# An antibody Fv against proline dipeptidase PepQ

## The starting design

The starting design was an antibody Fv whose heavy and light chains sat side by side on proline dipeptidase PepQ from Mycoplasmoidales.

Target sequence: MQLYEIKKSKFYSKVFEINSKAQVSKIIEDLKKQHKKASHICSAFVFRDDQGFLNSGYSDDKEPKGSAGLPLWNLISKHNLSNVLIVSIRYFGGVKLGKGPLMRAYLNSGKIALEAYLNN

Starting design: VH: QVQLVESGGGLVKPGGSLRLSCVSSGFNFSSYAMSWVRQAPGGGLEWVANIFYQTNLTYYVDSVKGRFTSSRDNTKNSLFLQLNSLRAEDTGIYYCTRVNDDTANWGQGTLVTVSS VL: DVVLTQSPLSLPVILGQPASISCRSSQSLESFDGIRYLNWFQQRPGQSPRRLIYKVSNRDSGVPERFSGSGSGTDFTLEISRVEAEDVGIYYCMQNLFLQVTFGQGTKVEIK

Predicted structure:
Amino acid sequence: MQLYEIKKSKFYSKVFEINSKAQVSKIIEDLKKQHKKASHICSAFVFRDDQGFLNSGYSDDKEPKGSAGLPLWNLISKHNLSNVLIVSIRYFGGVKLGKGPLMRAYLNSGKIALEAYLNN
Amino acid sequence: QVQLVESGGGLVKPGGSLRLSCVSSGFNFSSYAMSWVRQAPGGGLEWVANIFYQTNLTYYVDSVKGRFTSSRDNTKNSLFLQLNSLRAEDTGIYYCTRVNDDTANWGQGTLVTVSS
Amino acid sequence: DVVLTQSPLSLPVILGQPASISCRSSQSLESFDGIRYLNWFQQRPGQSPRRLIYKVSNRDSGVPERFSGSGSGTDFTLEISRVEAEDVGIYYCMQNLFLQVTFGQGTKVEIK
């Protein structure tokens, strides 16, 4: 996983290749088990299933609405991606971020993971 | 038995607006992503927009970003495309489509003409 | 953007003879799972486009067996084994691997 850190909060991120909602659910479930002390496990995805249906979604996981999942979705959209799940896992460091800085933090966390994925 | 029926096209001056509608039947509309595709005079096809069913997320081709807005009303099996700040190059037949591999359903299209 | 280049753009054909249309992609259309997202559409005069082929080689429901698709890498082909009069129209390749769906320029098929 890639690490982004700001104001004592740590954001761990990764891009996964997926083609089903079951895969998305399994990955998130496994990450919840691995990161029991994480404050938030946020995500965005898009894929075509085996019948060609486009599916998309995002999760803020108790972050303010649109502050985490939507920045990650915007990365997917900007880079014209498909069959991917971007996850960013936050460990709260005790310093609150305002909504704008929080959205930028999730965006920056997602960017680092995406750069690693595209260079692999 | 799948039907997609577009309407709302017409003649409009540059800078004007139109609202296109697509009414669907014969499938569970709320379970599918929908798309708008346009065909220029001369035959060129361009995918204009996707609208997803689960999150109301949308995706647009760069040439229409900021000018076109797609929406849906699942209770009315209806898909919409708001066309603003229209340009001559937006002239064409606009189709609504259901995006999947098993079926490629297209409506009959509605003509948008942008001319002074 | 993924650019699809069709060849030829105009294809005069003789009834009962084979015809072939080429589509070249500017980049791979293969996903991580090995599926290749290249499709072929037919548009008869005055009609909406109709899908013929999906995922390179699968015929859509109701498509005659004389239509077949093939390809590898970035090069794809639609073949009509024996052209019939109703095959007149414009044929498009299309990729839907990415969020932005793109089409080839079209190939106009006409008799003679």

Everything said here about structures and binding comes from computed models, not from measurements. Residues are numbered sequentially along each chain, without an antibody numbering scheme.

The heavy chain lay across a target strand and a neighbouring helix. Heavy Tyr32 and Asn100 met the strand at Phe53, while heavy Phe52, Leu57 and Tyr59 together covered the target's Leu54, Ser56, Tyr58, Trp73 and Ser77. In the light chain, CDR-L1 reached the target's Glu17 to Asn19 and Asn83, and CDR-L3 made backbone hydrogen bonds to its Arg48, Asn80 and Ser82.

## Around the target's Arg48

The first step, heavy T55L/V99D, gave a predicted gain. Heavy Val99 had only grazed the target's Arg48, Gly52 and Phe53, whereas aspartate formed a salt bridge with Arg48 and rested against the target's Leu54. Heavy Thr55 had brushed the target's Gly57 and Tyr58, and leucine there made no lasting contact. Nearby, heavy Asp101 lost its hold on the target's Gln51. The new charge pair was the likelier source of the gain, although the two changes were not separated. This variant became the parent sequence.

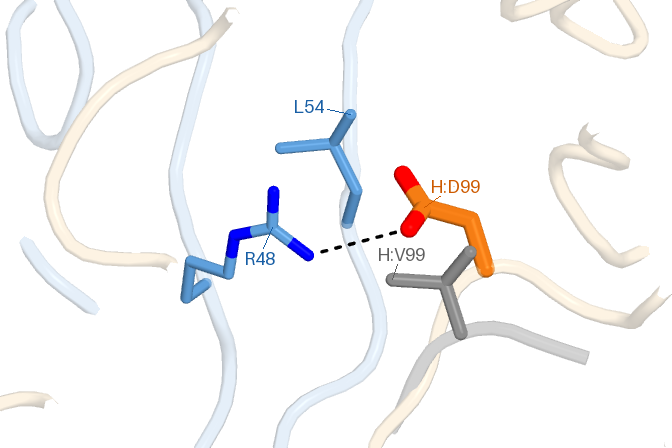
Heavy V99D beside Arg48 and Leu54, with the old side chain in gray, the new one in orange and target residues in blue. These views use one predicted model apiece and draw its polar contacts as dashes; the text goes by what most predictions agree on, which may be fewer bonds.

Light L97E came next and brought a large predicted loss. In the parent sequence this leucine made only glancing contact with the target's Ser82, yet with glutamate the Fv could not be placed reliably. So small a contact did not explain so large an effect, and leucine stayed.

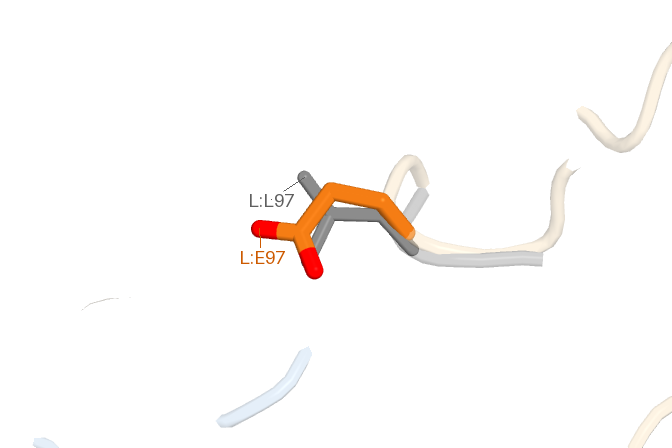
Light L97E, with the variant laid onto the parent's pose and no target residue close enough to draw.

One position earlier, light N96E also produced a large predicted loss. Asn96 had lain against the target's Arg48 and hydrogen-bonded to it through the backbone. Glutamate might have seemed a natural partner for arginine, but the pose shifted and its backbone bonded to the target's Lys37 instead. Heavy Tyr59, heavy Arg98 and light Ser31 lost their contacts with the target's Ser77, Phe53 and Asn83, respectively. The longer, charged side chain probably did not fit where the compact asparagine had, and it was dropped.

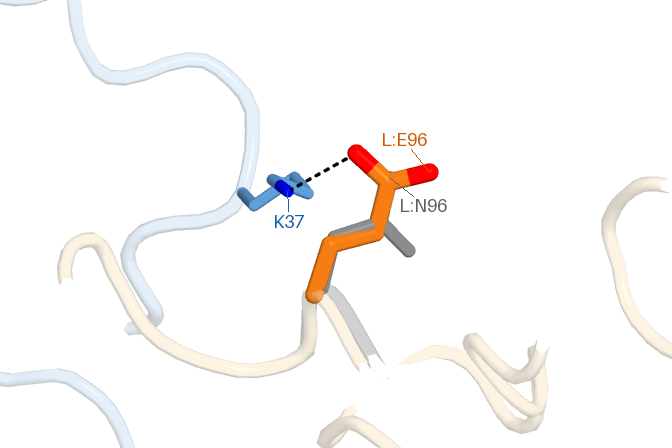
Light N96E with the target's Lys37, the old binder laid onto the new pose.

## The heavy-chain loops on the strand and helix

Heavy L57Y led to a predicted loss. Leucine had sat against the target's Tyr58 and Trp73, and tyrosine kept both while also reaching its Leu70. Touching more of the target was therefore not enough. The rigid ring and its hydroxyl may have suited this greasy patch less well than leucine, which was retained.

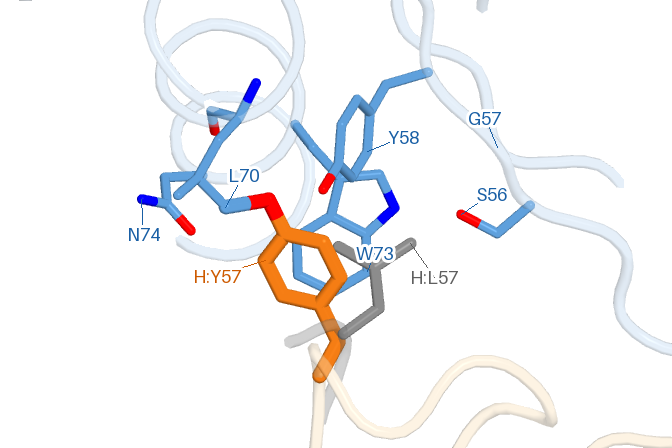
Heavy L57Y among target residues including Tyr58, Leu70 and Trp73.

With heavy D101N, the outcome was a predicted gain. Asp101 had no stable target contact in the parent sequence. Asparagine settled against the target's Gly52 and hydrogen-bonded to the backbone at Gln51 and Gly52. An amide is about the size of a carboxylate but can donate hydrogen bonds to backbone carbonyls, which plausibly made it the better partner here. The change joined the parent sequence.

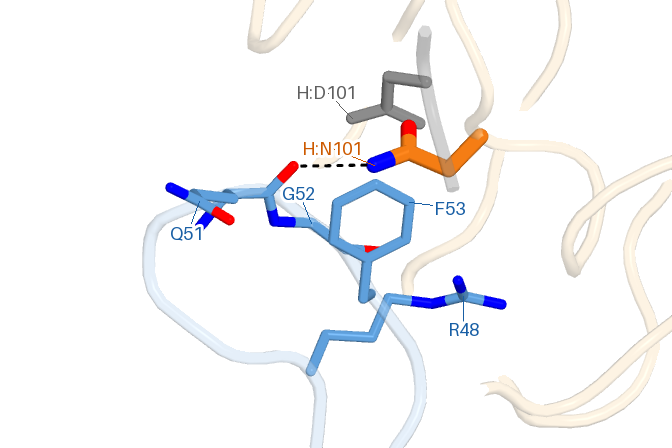
Heavy D101N near the target's Arg48, Gln51, Gly52 and Phe53.

The next step, heavy N50R, caused a large predicted loss. Asn50 had just skimmed the target's Leu54. Arginine made fuller contact with that leucine, and light Leu99 picked up the target's Ile76, but the new positive charge lay close to the target's Arg48. Repulsion between the two arginines probably outweighed the added packing, and the change was discarded.

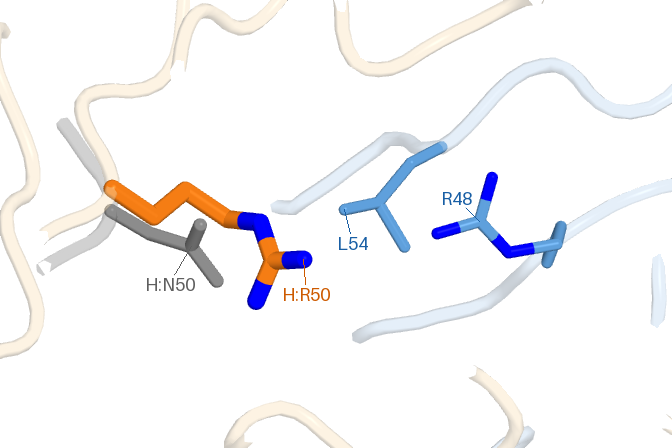
Heavy N50R with the target's Arg48 and Leu54.

Heavy Y59F left the prediction essentially unchanged. Phenylalanine leaned on the target's Ser77 just as tyrosine had, and light Phe98 gained a backbone hydrogen bond to the target's Arg48. The tyrosine hydroxyl appeared dispensable, but removing it offered no advantage, so the parent sequence stood.

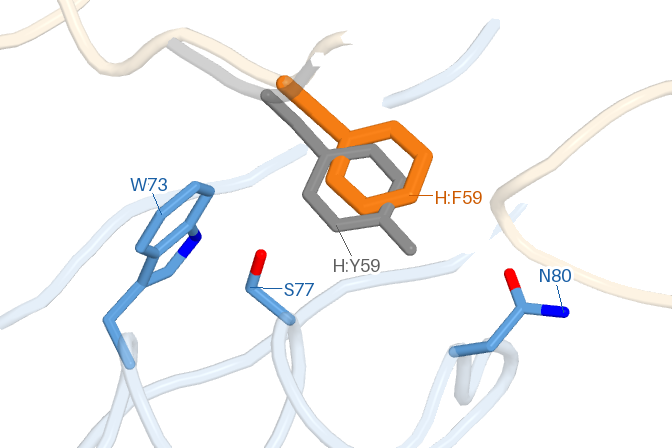
Heavy Y59F alongside the target's Trp73, Ser77 and Asn80.

A large predicted loss followed the double change heavy F52R/L57F. Phe52 had covered the target's Leu54, Ser56 and Trp73, with heavy Leu57 beside it on Tyr58 and Trp73. The variant had no dependable placement, so there were no new contacts to compare. Putting a charge on this largely hydrophobic surface was a plausible cause, but a ring at heavy position 57 had already fared poorly, and either change could have contributed. Neither was kept.

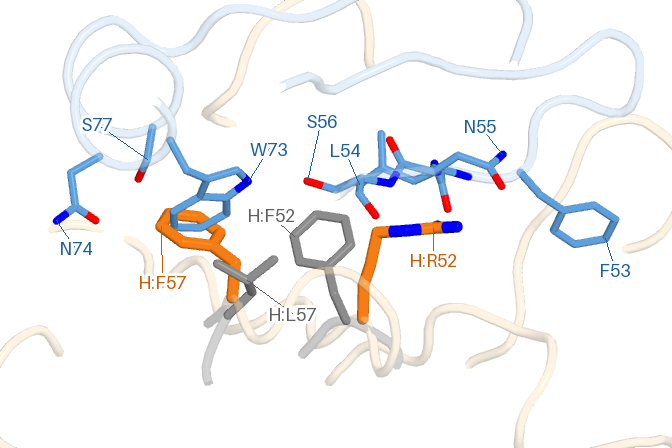
Heavy F52R/L57F laid onto the parent's pose, near target residues including Leu54, Ser56 and Trp73.

Heavy D99V together with light D33L likewise gave a large predicted loss. In the parent sequence, heavy Asp99 touched the target's Phe53 and Leu54 and hydrogen-bonded to the Leu54 backbone, while light Asp33 hydrogen-bonded to the target's Asn19. Neither hydrophobic side chain could make such bonds. The Fv adopted a different pose, in which heavy Val99 had no consistent partner and light Leu33 only grazed the target's Ile112 and Glu115. The aspartates may have helped fix the orientation, though their separate shares were unresolved. Both stayed.

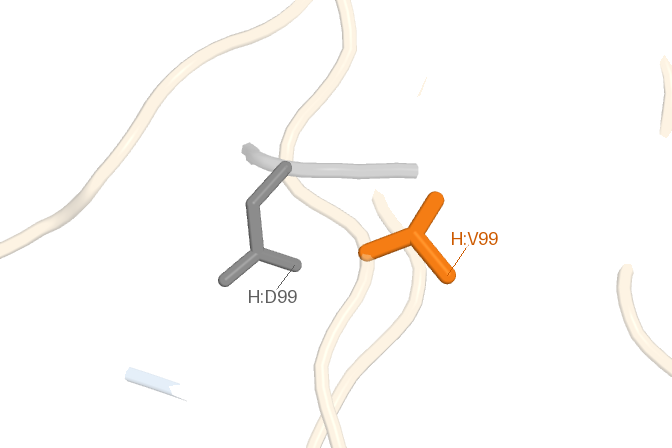
Heavy D99V, with the old binder laid onto the new pose and no target residue close enough to draw.

For heavy F52L, the predicted result was about level. Leucine kept the contact with the target's Trp73 but gave up those that phenylalanine made with its Leu54 and Ser56. Light Tyr37 also came away from the target's Arg48. This suggested that a hydrophobic side chain against Trp73 mattered more than an aromatic ring as such. Phenylalanine remained in the parent sequence.

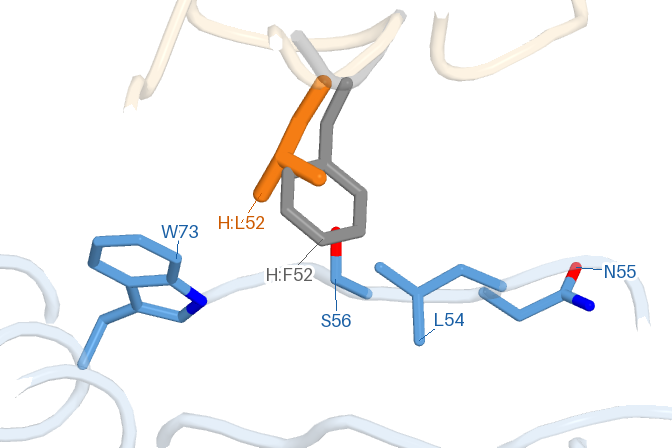
Heavy F52L facing the target's Leu54, Asn55, Ser56 and Trp73.

## The light-chain loops and their neighbours

Combining heavy R98Y with light F32L resulted in a predicted loss. Heavy Tyr98 met the target's Phe53 as arginine had. Light Phe32, however, had spanned the target's Glu17, Ile18, Asn19 and Asn83, and leucine reached only Glu17. Light Ser31 and Asp33 lost their hydrogen bonds, and light Tyr37 left the target's Arg48. New contacts, including a salt bridge from light Lys55 to the target's Asp50, did not compensate. The pattern pointed to a loosened CDR-L1, although neither change was tested alone, and the pair was set aside.

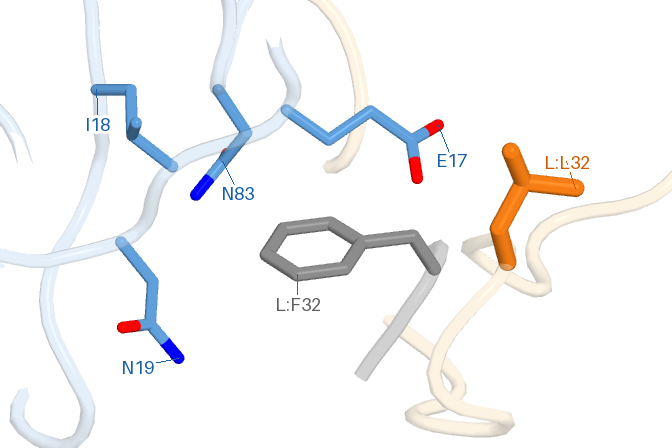
Light F32L with the target's Glu17, Ile18, Asn19 and Asn83.

Light Y37H made little predicted difference. Tyrosine had rested on the target's Arg48 and hydrogen-bonded to its Asn83, while the shorter histidine held neither. Light Ser31 also lost its bond to Asn83. Meanwhile heavy Phe52 and Leu55 gained contacts with the target's Asn55 and Gly57, perhaps offsetting those losses. The tyrosine was kept.

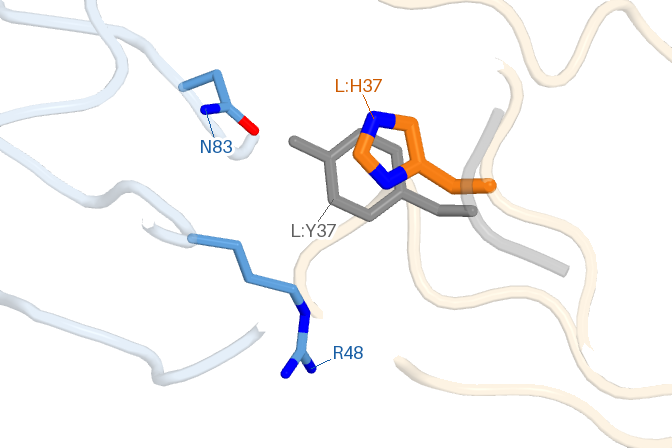
Light Y37H near the target's Arg48 and Asn83.

Returning to CDR-L3, light N96R produced a large predicted loss. The asparagine's close fit and backbone bond to the target's Arg48 gave way to a complex with no trustworthy pose. Like charges may have played a part, but glutamate had also done badly here. An explanation that fitted both was that this site preferred a small, neutral side chain, so asparagine stayed.

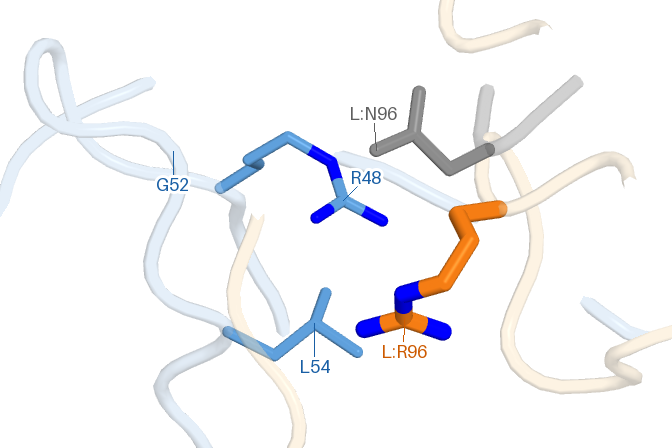
Light N96R with the target's Arg48, Gly52 and Leu54.

Two positions along, light F98K yielded a predicted gain. In the parent sequence, phenylalanine only brushed the target's Arg48, Asn80 and Ser82, whereas lysine lay firmly against Asn80. No salt bridge appeared. A flexible chain with a water-friendly tip may simply have suited this polar loop better than a poorly engaged aromatic ring. Lysine was carried into the parent sequence.

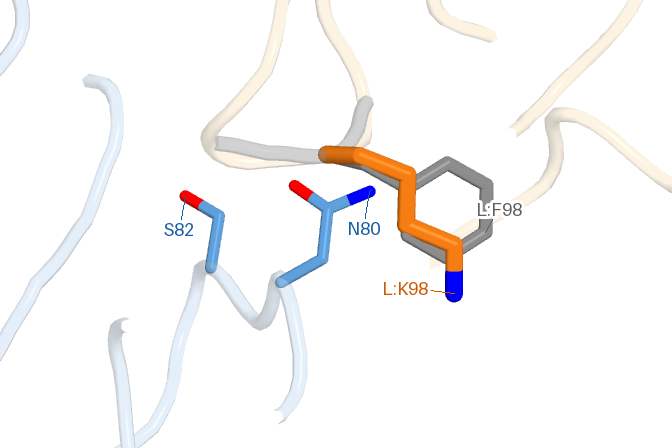
Light F98K beside the target's Asn80 and Ser82.

## The margins of CDR-H2 and CDR-L3

Heavy Q54N/T58V was neutral in the predictions. Heavy Gln54 had lain against the target's Tyr58, and the shorter asparagine traded that for a hydrogen bond to the backbone of the target's Ser56. At heavy position 58, valine skimmed the target's Trp73 as lightly as threonine had. Heavy Phe52 and Leu55 again picked up the target's Asn55 and Gly57. These exchanges brought no net benefit and were not adopted.

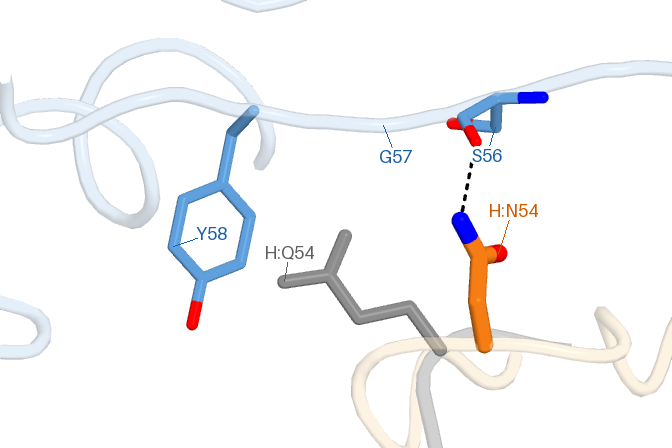
Heavy Q54N along the target's Ser56, Gly57 and Tyr58.

Light L97K gave neither a predicted gain nor a loss. Lysine, like leucine, only grazed the target's Ser82. Light Ser31 and Tyr37 lost their hydrogen bonds to the target's Asn83, while the same extra contacts from heavy Phe52 and Leu55 appeared. Since lysine was tolerated, the earlier trouble with glutamate may have reflected its negative charge more than the removal of leucine. The parent sequence was unchanged.

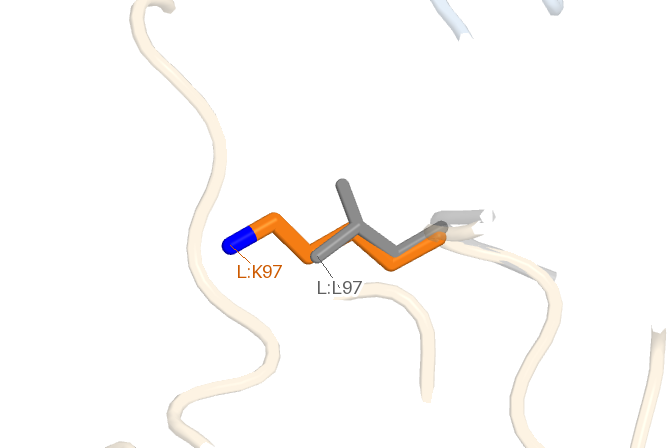
Light L97K, with no target residue close enough to draw.

## The complex as a whole

The best design carried heavy T55L/V99D/D101N and light F98K, a large predicted gain over the start.

Final design: VH: QVQLVESGGGLVKPGGSLRLSCVSSGFNFSSYAMSWVRQAPGGGLEWVANIFYQLNLTYYVDSVKGRFTSSRDNTKNSLFLQLNSLRAEDTGIYYCTRDNNDTANWGQGTLVTVSS VL: DVVLTQSPLSLPVILGQPASISCRSSQSLESFDGIRYLNWFQQRPGQSPRRLIYKVSNRDSGVPERFSGSGSGTDFTLEISRVEAEDVGIYYCMQNLKLQVTFGQGTKVEIK

Its interface was modelled with confidence. Heavy Asp99 paired with the target's Arg48 and bonded to its Leu54 backbone, and light Lys98 lay against its Asn80. The bonds first seen for heavy Asn101 were not among the steady contacts of this model, so the explanation for that gain remained tentative.

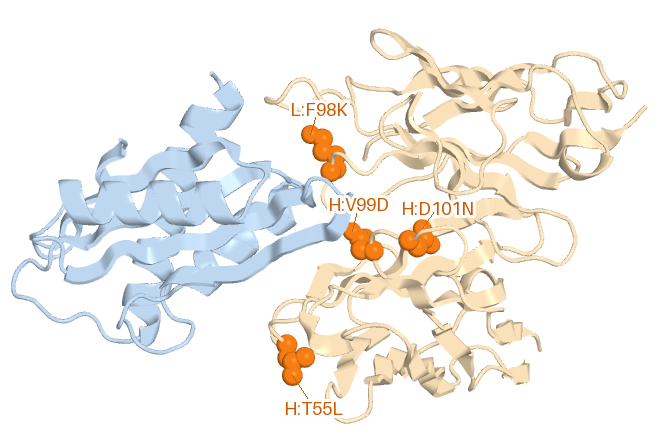
The whole final complex, with the target in pale blue, the binder in pale orange and side chains that differ from the start as orange spheres.

## What the target wanted

Around the target's Arg48, the predictions favored aspartate at heavy position 99 and a compact, neutral asparagine at light 96. Near its Gln51 and Gly52, they preferred an amide to an acid at heavy 101. On the patch around its Trp73, they favored hydrophobic side chains: phenylalanine or leucine at heavy 52, leucine at heavy 57, and either tyrosine or phenylalanine at heavy 59.

Along the light-chain side, they favored lysine at light 98 against the target's Asn80, with the CDR-L3 backbone bonds intact. More tentatively, they supported keeping light Phe32 and Asp33 on the target's Glu17 to Asn19 stretch.

The changes to avoid, according to the predictions, were arginine at heavy 50, a long charged side chain of either sign at light 96, glutamate at light 97 and tyrosine at heavy 57. Added contacts were no guarantee of a predicted gain, which seemed to depend on each side chain's size and charge suiting the surface it faced.